# Swaps at the Interface of a Minibinder for Bacterial Adenylate Kinase

The target is bacterial adenylate kinase, and the binder is a 63-residue minibinder made of three helices.

Target sequence: MLNLVLFGPPGAGKGTQSEKLLEKYGLIHLSTGDILRGEMKAETELGLKAKSLIEAGNLVPDEVVIGMIDNKISENLNAKGFIFDGFPRTQAQAEALDKVLEEKGTGVSVMLSLEVAEEELVKRLLERGKYSGRADDANEETIKNRISVYNKETSVLVDYYSAQSKHVGIYGVGTIDEIFEKLSNAIDSIQVG
Starting binder sequence: SDEEEKKFFELVKIFLKMRKKAGLEGVPMEKFAPVLSYLEDFPELISEKDAKKMFKNLFKQFQ

This is the structural model for those sequences.
Amino acid sequence: MLNLVLFGPPGAGKGTQSEKLLEKYGLIHLSTGDILRGEMKAETELGLKAKSLIEAGNLVPDEVVIGMIDNKISENLNAKGFIFDGFPRTQAQAEALDKVLEEKGTGVSVMLSLEVAEEELVKRLLERGKYSGRADDANEETIKNRISVYNKETSVLVDYYSAQSKHVGIYGVGTIDEIFEKLSNAIDSIQVG
Amino acid sequence: SDEEEKKFFELVKIFLKMRKKAGLEGVPMEKFAPVLSYLEDFPELISEKDAKKMFKNLFKQFQ
């Protein structure tokens, strides 16, 4: 089973690359948002719990999120694998994901991180913001804070997965197809080895 | 999506404004990361009202 954790900063094109990887490798996309949305819309026990917590101003605890992920994996045991998006973001979450996958007889195959210099990301995101109708200092500060949050989360997960020899950094500058080829080559190298 | 990204951007602007009013600009950004990452994952599931509650609850830890 091929299980990918894909990380990329805002403006790196992670969504586009995820779509191409899903199609090429026949994977199921497990985004935390989509899973929560589905559980809440279906009014499952976990979905109702999550809704109540959010309305009280609380985060949905990891045990609820991992329970939803576990259910989704169990519903798709014949899949070629998954791309995990938005989870994990902490060491504790990465450990919990590893335990769920181990119970299914599998594991994280690789964590892939798109690497783009901060200056390039700021430039790309500011150019996108010109069409929002508010090009001011708040826009730039917001963009820089998104990148700062991403960098902190990425550092923690890089340490965790590198300790298992499961991290590959991908230089995220180039065309969509050039970056996709690098991602594909990294994945194919793991499956051969 | 563009709509999700727009919603997240609006919530982060509110966060930054509330952080400033609370006098927490000296607190390193990583202390707020759990909430900000959360909002990035599913911004459309979280109303502005609920997000403000999350920020107030988070800020109490530093005041």
């Amino acid at each position: 089973m091929l299980n990918l954790v894909l990380f990329g900063p805002p403006g790196a094109g992670k969504g586009t690359q995820s779509e191409k990887l899903l199609e090429k490798y026949g994977l199921i996309h497990l985004s935390t948002g989509d899973i929560l949305r589905g559980e809440m819309k279906a009014e499952t026990e976990l979905g109702l719990k999550a809704k109540s917590l959010i309305e009280a101003g609380n985060l949905v605890p990891d045990e609820v999120v991992i329970g939803m992920i576990d259910n989704k994996i169990s519903e798709n045991l014949n899949a070629k694998g998954f791309i995990f998006d938005g989870f994990p973001r902490t060491q504790a979450q990465a450990e919990a994901l590893d335990k769920v996958l181990e119970e299914k007889g599998t594991g994280v195959s690789v964590m892939l991180s798109l690497e783009v210099a901060e200056e390039e990301l700021v430039k790309r995101l500011l150019e996108r913001g010109k069409y929002s109708g508010r090009a001011d200092d708040a826009n730039e500060e917001t963009i820089k804070n998104r990148i700062s949050v991403y960098n902190k989360e990425t550092s923690v997960l890089v340490d965790y997965y590198s300790a298992q020899s499961k991290h590959v950094g991908i230089y995220g500058v180039g065309t969509i197809d050039e970056i996709f080829e690098k991602l594909s080559n990294a994945i194919d190298s793991i499956q051969v080895g | 999506s563009d709509e999700e990204e727009k919603k997240f951007f609006e919530l982060v602007k509110i966060f930054l404004k509330m952080r400033k009013k609370a006098g927490l600009e000296g607190v390193p950004m990583e202390k707020f990361a759990p909430v900000l990452s959360y909002l990035e994952d599913f911004p459309e599931l979280i109303s502005e009202k609920d997000a403000k509650k999350m920020f107030k609850n988070l800020f109490k830890q530093f005041q």

Every structure and every binding outcome described here was computed; none has been measured.

## 1. F9Y and Y38F

The first design made two swaps in the starting binder. F9, on helix 1, packed against the target's N139. Y38, on helix 2, packed on L59 and V60 and hydrogen-bonded through its side chain to the backbone of V60.

Once both swaps were adopted, the binder was predicted to bind the target more tightly, and this design became the incumbent. Y9 now hydrogen-bonded to the target's R146, while F38 gave up its hydrogen bond but packed on I54 as well as L59 and V60. The binder's E5 lost its salt bridge with R128. A plausible reading is that the new polar contact and the wider greasy one outweighed the losses, though the two swaps were not separated.

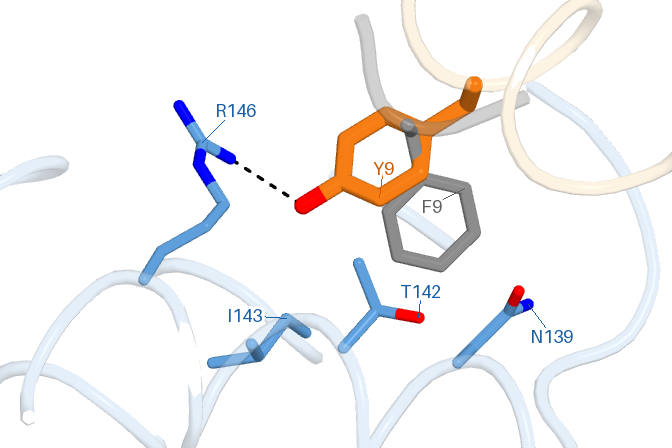
Close-up of F9Y with target residues N139, T142, I143 and R146: old side chain gray, new one orange, target blue. Only one of the repeated predictions is pictured each time, with dashes for its possible hydrogen bonds; the description keeps to bonds found in a majority of the models.

## 2. F8Y and D50E

F8, on helix 1, lay against the target's R146. D50, at the start of helix 3, touched I54 and E55.

Engineered into the incumbent, the F8Y and D50E swaps were predicted to tighten binding, so they were carried forward. Their own contacts hardly changed: Y8 still packed on R146, and E50 still touched I54 and E55, with its negative charge close to that of E55. Elsewhere, the binder's E5 regained its salt bridge with R128. That recovered ion pair may have contributed, since the swapped positions offer no clear explanation.

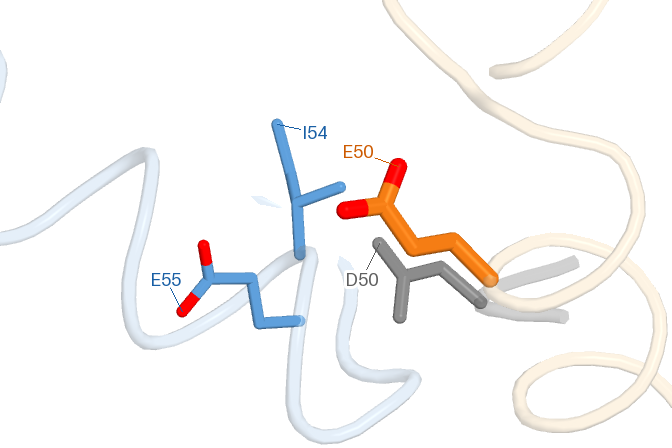
Close-up of D50E beside target residues I54 and E55.

## 3. E4Q, Y8D, L45V and I46W

Two swaps fell on helix 1, where E4 formed a salt bridge with the target's R37 and Y8 packed on R146. L45, on helix 2, covered L36 and R37, and I46, in the loop that follows, touched I54.

Set against the incumbent, this variant was predicted to be a weaker binder, and the incumbent stayed. Q4 made only slight contact with D34 and R37. D8 gained a salt bridge with R146, but E5 and Y9 both lost their bonds to that same arginine. V45 and W46 kept their neighbors. One inference is that D8 drew R146 away from partners it already had.

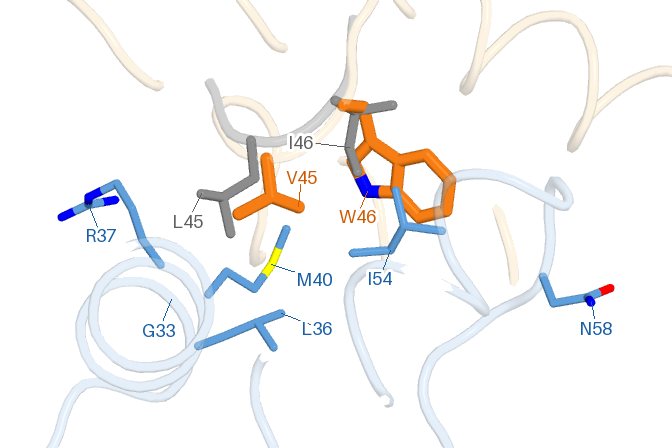
Close-up of L45V and I46W with target residues G33, L36, R37, M40, I54 and N58.

## 4. F42L and I46F

F42, on helix 2, packed on the target's T32, G33 and L36. I46, in the loop between helices 2 and 3, sat on I54.

With F42L and I46F installed, the binder was predicted to prove far inferior, and the incumbent was kept. L42 still reached G33 and L36 but lost T32, while F46 stayed on I54. Several small contacts appeared elsewhere, including a hydrogen bond from S37 to E153. Losing the aromatic ring at position 42 may have cost packing that these gains did not repay, although I46F could share the blame.

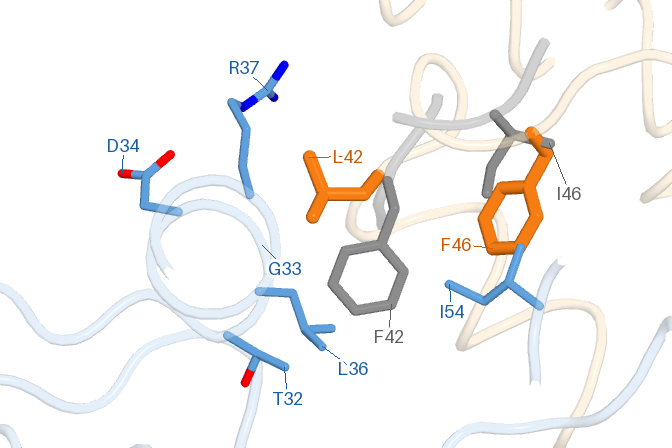
Close-up of F42L and I46F with target residues T32, G33, D34, L36, R37 and I54.

## 5. E10K, F15L, F42Y and E44D

E10 and F15, on helix 1, made no steady contact with the target. F42, on helix 2, packed on T32, G33 and L36. Its neighbor E44 had no lasting partner in the incumbent.

Once these four swaps were adopted, the binder was predicted to bind more tightly, and the design became the new incumbent. Y42 kept all three of the phenylalanine's contacts, and D44 formed a salt bridge with R37. K10 only grazed D137, and L15 touched nothing. Y9 also reached D137 and A138, while R19 lost its salt bridge with E141. The new ion pair at D44 is a likely contributor, but no swap was tested alone.

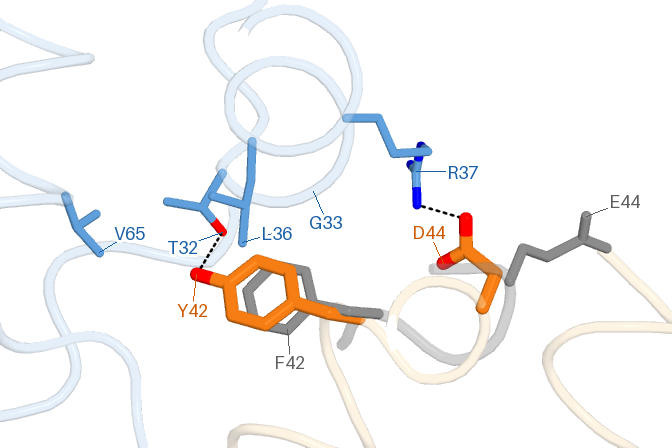
Close-up of F42Y and E44D with target residues T32, G33, L36, R37 and V65.

## 6. K13D, S37E, F38L and D41Q

K13, on helix 1, formed a salt bridge with the target's D137. The other three sat on helix 2: S37 hydrogen-bonded to E153, F38 packed on I54 and L59, and D41 formed a salt bridge with R89.

Engineered into the incumbent, the four swaps were predicted to loosen binding, and they were dropped. D13 found a new salt bridge with R134, and Q41 hydrogen-bonded to T32. But E37 put a negative charge near E153, L38 lost I54, and the ion pair with R89 was gone. Repulsion at E153 and the lost charge pairing offer a reasonable explanation.

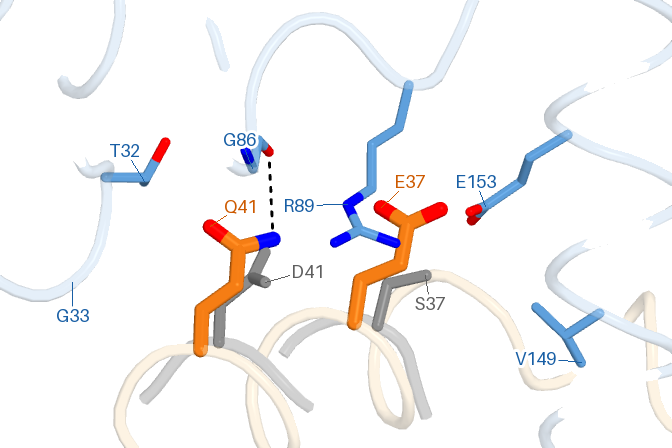
Close-up of D41Q and S37E with target residues T32, G33, G86, R89, V149 and E153.

## 7. V12A and E50R

V12, on helix 1, packed on the target's T142. E50, on helix 3, lay against E55 despite their matching charges.

Set against the incumbent, the V12A and E50R variant was predicted to be a weaker binder, so nothing was carried forward. A12 made only faint contact with T142. R50 packed on E55 and hydrogen-bonded to its backbone, but the binder's K53 lost its own hydrogen bond to that backbone. The new bond may simply have replaced the old one, leaving little net gain from removing the like charge.

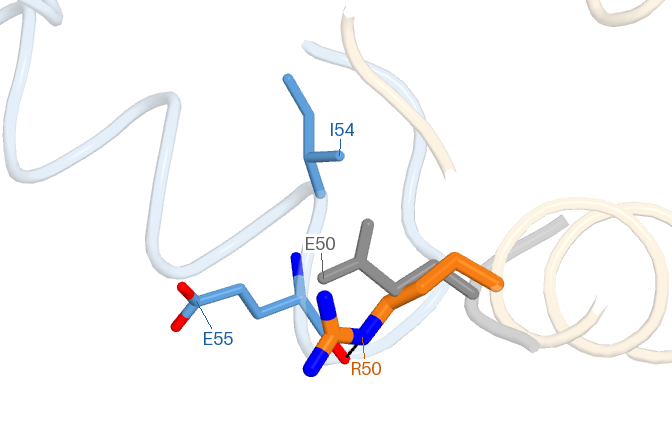
Close-up of E50R beside target residues I54 and E55.

## 8. V35A and M54A

V35, on helix 2, lightly touched the target's L59. M54, on helix 3, packed on both G57 and L59.

With V35A and M54A installed, the binder was predicted to prove inferior, and the incumbent remained. A35 still brushed L59, but A54 reached only G57. N57 also lost its hydrogen bond to the backbone of A56. The shorter side chain at position 54 probably left L59 less well covered.

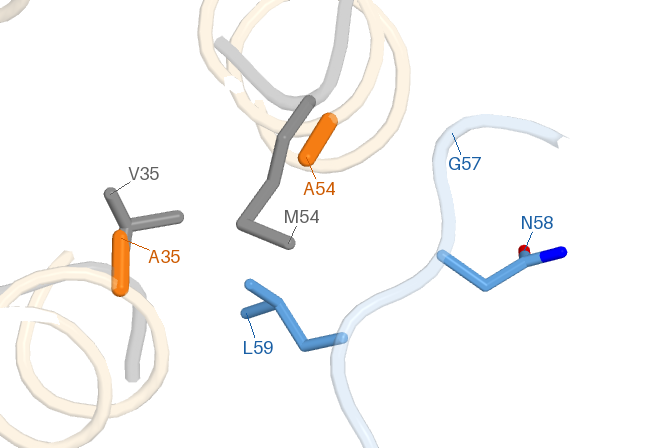
Close-up of M54A and V35A with target residues G57, N58 and L59.

## 9. D41E and L45W

Both swaps lay on helix 2. D41 held a salt bridge with the target's R89, and L45 packed on L36, R37 and M40.

Once D41E and L45W were adopted, the binder was predicted to bind more loosely, and the swaps were set aside. E41 kept the salt bridge and added a hydrogen bond to T32, but its charge came close to that of D85. W45 kept its neighbors and gained I54. More contacts did not mean a better prediction; repulsion from D85 is one possible cause.

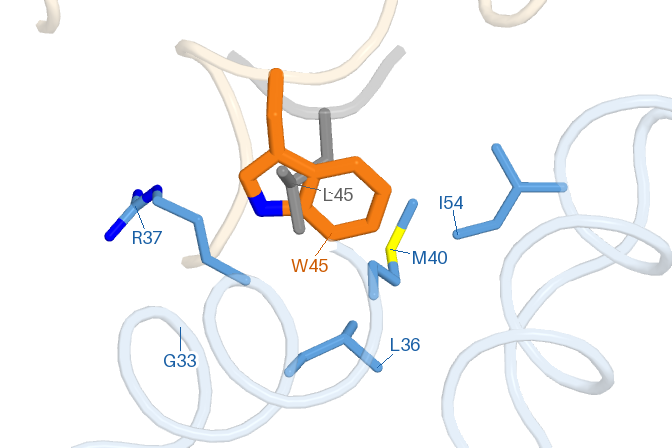
Close-up of L45W with target residues G33, L36, R37, M40 and I54.

## 10. E5R and K53R

E5, on helix 1, formed salt bridges with the target's R128 and R146 and packed on R134. K53, on helix 3, hydrogen-bonded to the backbone of E55 and packed on A56 and G57.

Engineered into the incumbent, E5R and K53R were predicted to loosen binding, so the incumbent stood. R53 reproduced every contact of the lysine. R5 held no steady contact, and nearby Y9 lost D137, A138 and I143. A positive charge among three arginines is the likelier source of trouble.

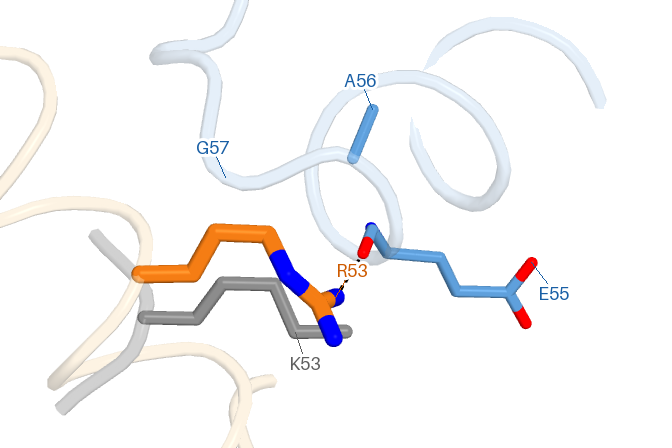
Close-up of K53R with target residues E55, A56 and G57.

## 11. Y8W and V12W

Both swaps enlarged side chains on helix 1. Y8 packed on the target's R146, and V12 on T142.

Set against the incumbent, the double tryptophan variant was predicted to be a weaker binder and was not kept. W8 touched T142 and R146, while W12 packed on T142 and N145 and hydrogen-bonded to T142. In exchange, K6 lost R134, Y9 lost I143 and K53 lost A56. The added bulk may have disturbed neighboring contacts.

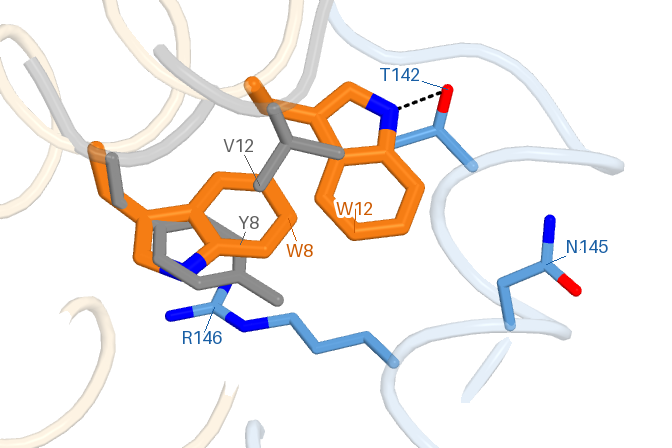
Close-up of V12W and Y8W with target residues T142, N145 and R146.

## 12. Y9F, K10E, D44E and E50K

Y9, on helix 1, packed on the target's D137, A138, T142 and I143 and hydrogen-bonded to R146. K10 grazed D137. D44, on helix 2, paired with R37, and E50, on helix 3, packed near the like charge of E55.

With these four swaps installed, the binder was predicted to prove far inferior, and the incumbent was retained. F9 kept only T142 and I143, E10 touched nothing, and K13 lost its salt bridge with D137. E44 preserved the pairing with R37, and K50 still packed on E55. The lost polar contacts around Y9 and K13 fit the large drop, though the swaps cannot be ranked.

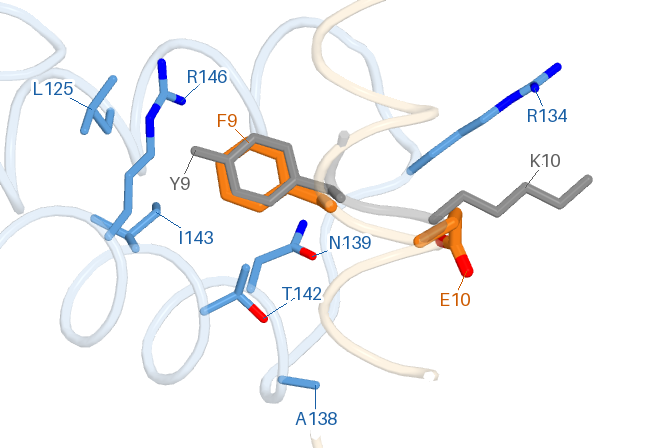
Close-up of Y9F and K10E with target residues L125, R134, A138, N139, T142, I143 and R146.

## 13. E5L and K6R

On helix 1, E5 bridged the target's R128 and R146 and packed on R134, which K6 also touched.

Once E5L and K6R were adopted, the binder was predicted to bind far more loosely, and neither swap was carried forward. L5 barely met R128 and R146, and R6 had no steady contact. K13 also lost its salt bridge with D137. An uncharged leucine cannot pair with arginines, which probably accounts for part of the loss.

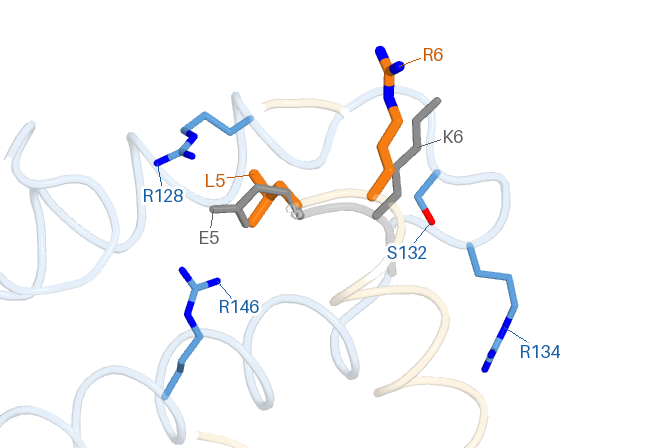
Close-up of E5L and K6R with target residues R128, S132, R134 and R146.

## 14. E5R and V35W

E5 again gave up its place between the target's R128 and R146, this time alongside V35, the helix 2 residue lightly touching L59.

Engineered into the incumbent, E5R and V35W were predicted to loosen binding, and the incumbent stayed. The binder shifted on the target. R5 lay against R128, like charge to like, while W35 packed on L59 and hydrogen-bonded to the backbone of G57. E4 lost its salt bridge with R37. Charge repulsion at position 5 may have outweighed the tryptophan's gains.

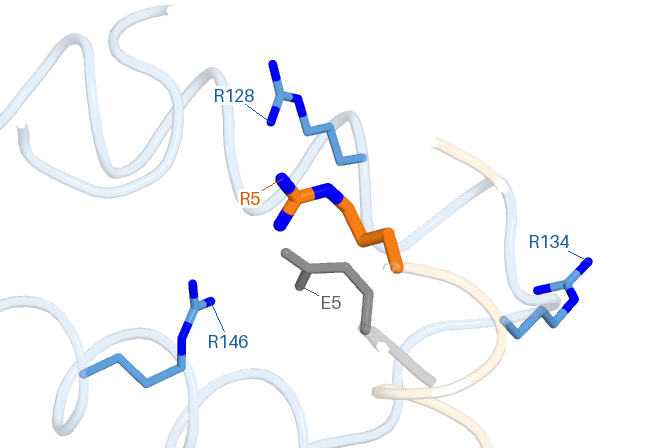
Close-up of E5R with target residues R128, R134 and R146.

## 15. E5Y and K13Y

Both swaps removed charges from helix 1: E5, paired with the target's R128 and R146, and K13, paired with D137.

Set against the incumbent, the E5Y and K13Y variant was predicted to be a far weaker binder, and it was dropped. Y5 packed on L125 and R128, and Y13 on R134 and A138. Y8 gained a hydrogen bond to R146, but Y9 lost D137 and A138. Aromatic packing apparently did not make up for the missing salt bridges.

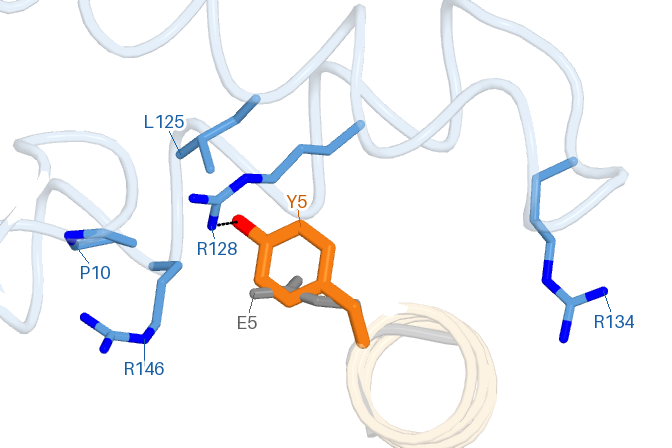
Close-up of E5Y with target residues P10, L125, R128, R134 and R146.

## 16. K6N, A33L, Y42I and M54F

K6, on helix 1, packed on the target's R134. On helix 2, A33 grazed V149 and Y42 covered T32, G33 and L36. M54, on helix 3, packed on G57 and L59.

With these swaps installed, the binder was predicted to prove inferior, so the incumbent was kept. L33 packed more fully on V149, and F54 met I54, G57 and N58 but lost L59. N6 touched nothing, and I42 only skimmed L36. The loss of the aromatic ring at position 42 is a likely contributor.

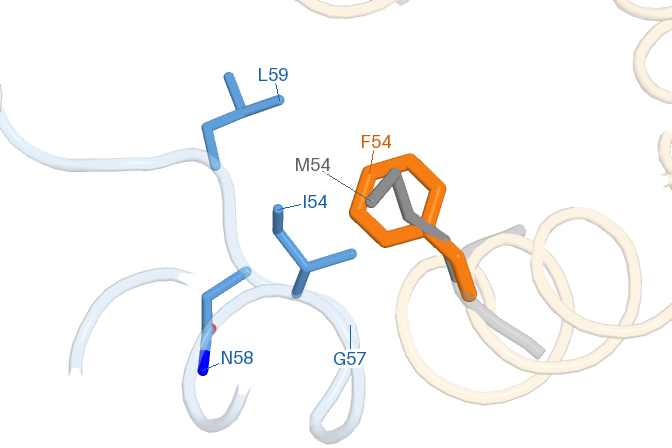
Close-up of M54F, with the old binder laid onto the new pose, and target residues I54, G57, N58 and L59.

## 17. K10L and V12F

K10, on helix 1, brushed the target's D137, and V12 packed on T142.

Once K10L and V12F were adopted, the binder was predicted to bind more loosely, and the incumbent stood. L10 had no steady contact. F12 reached T142, N145 and R146, yet K53 lost A56. Extra packing at position 12 did not help overall, and the contacts do not show why.

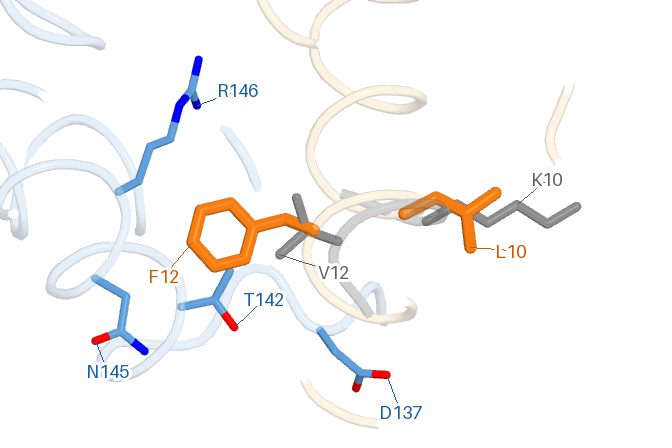
Close-up of V12F and K10L with target residues D137, T142, N145 and R146.

## 18. E4R and V12A

E4, at the start of helix 1, formed a salt bridge with the target's R37. V12, two turns further along, packed on T142.

Engineered into the incumbent, E4R and V12A were predicted to tighten binding, and the design became the new incumbent. R4 packed on R37 despite the like charge, and A12 barely touched T142. Meanwhile Y9 packed on R146, K13 on D137 and L16 on E141. Losing a salt bridge would not suggest a gain, so the contacts leave this result largely unexplained.

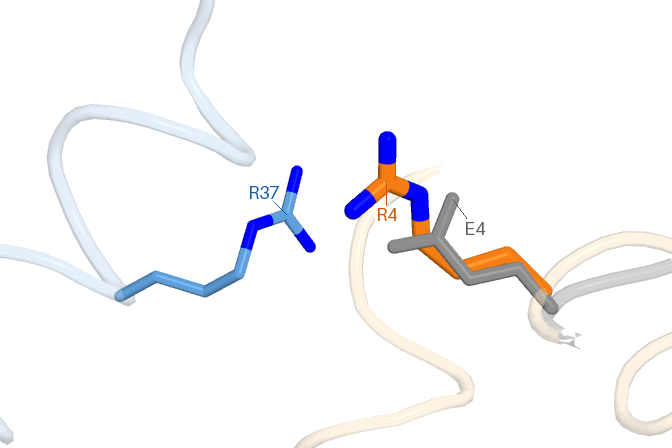
Close-up of E4R beside target residue R37.

## The best design

The design carrying E4R and V12A was the best overall, and was predicted to bind far better than the starting binder. It differs from the start at ten positions.

Final binder sequence: SDEREKKYYKLAKILLKMRKKAGLEGVPMEKFAPVLSFLEDYPDLISEKEAKKMFKNLFKQFQ

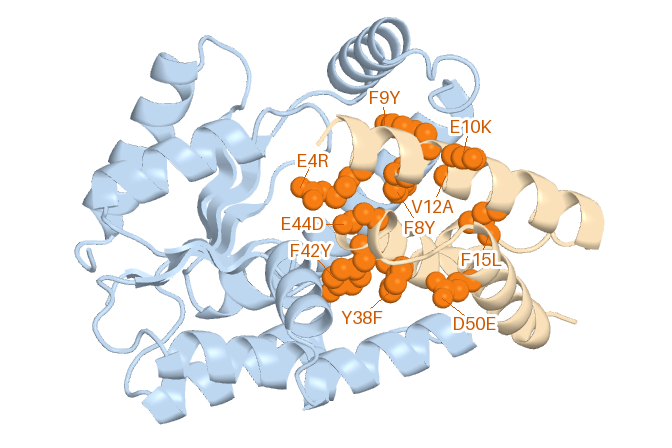
The whole final complex, with the target pale blue, the binder pale orange and the side chains that differ from the start shown as orange spheres.

## What this target wants from a binder

Swaps always came in groups, so these lessons describe what the predictions favor, not proven effects of single residues.

The firmest concerns position 5. The target presents R128, R134 and R146 there, and the predictions favor glutamate: arginine, leucine and tyrosine all appeared in weaker designs. Nearby, tyrosine at 9 suits a polar patch around D137 and R146, and lysine at 13 suits D137.

On helix 2, position 42 favors an aromatic side chain against T32, G33 and L36; leucine and isoleucine both accompanied losses. Phenylalanine at 38 suits I54 and L59, aspartate at 41 pairs with R89, and an acid at 44 pairs with R37. Leucine at 45 did better than the smaller or larger side chains tried. On helix 3, methionine at 54 covers G57 and L59, where both alanine and phenylalanine came with weaker predictions.

Avoid placing positive charge at position 5 or more negative charge beside E153. Do not treat charge matching as a complete guide, however: E50 and R4 both sit near like charges in the best design. Nor is bulk a reliable gain, since larger side chains at 12 and 45 added contacts without a better prediction.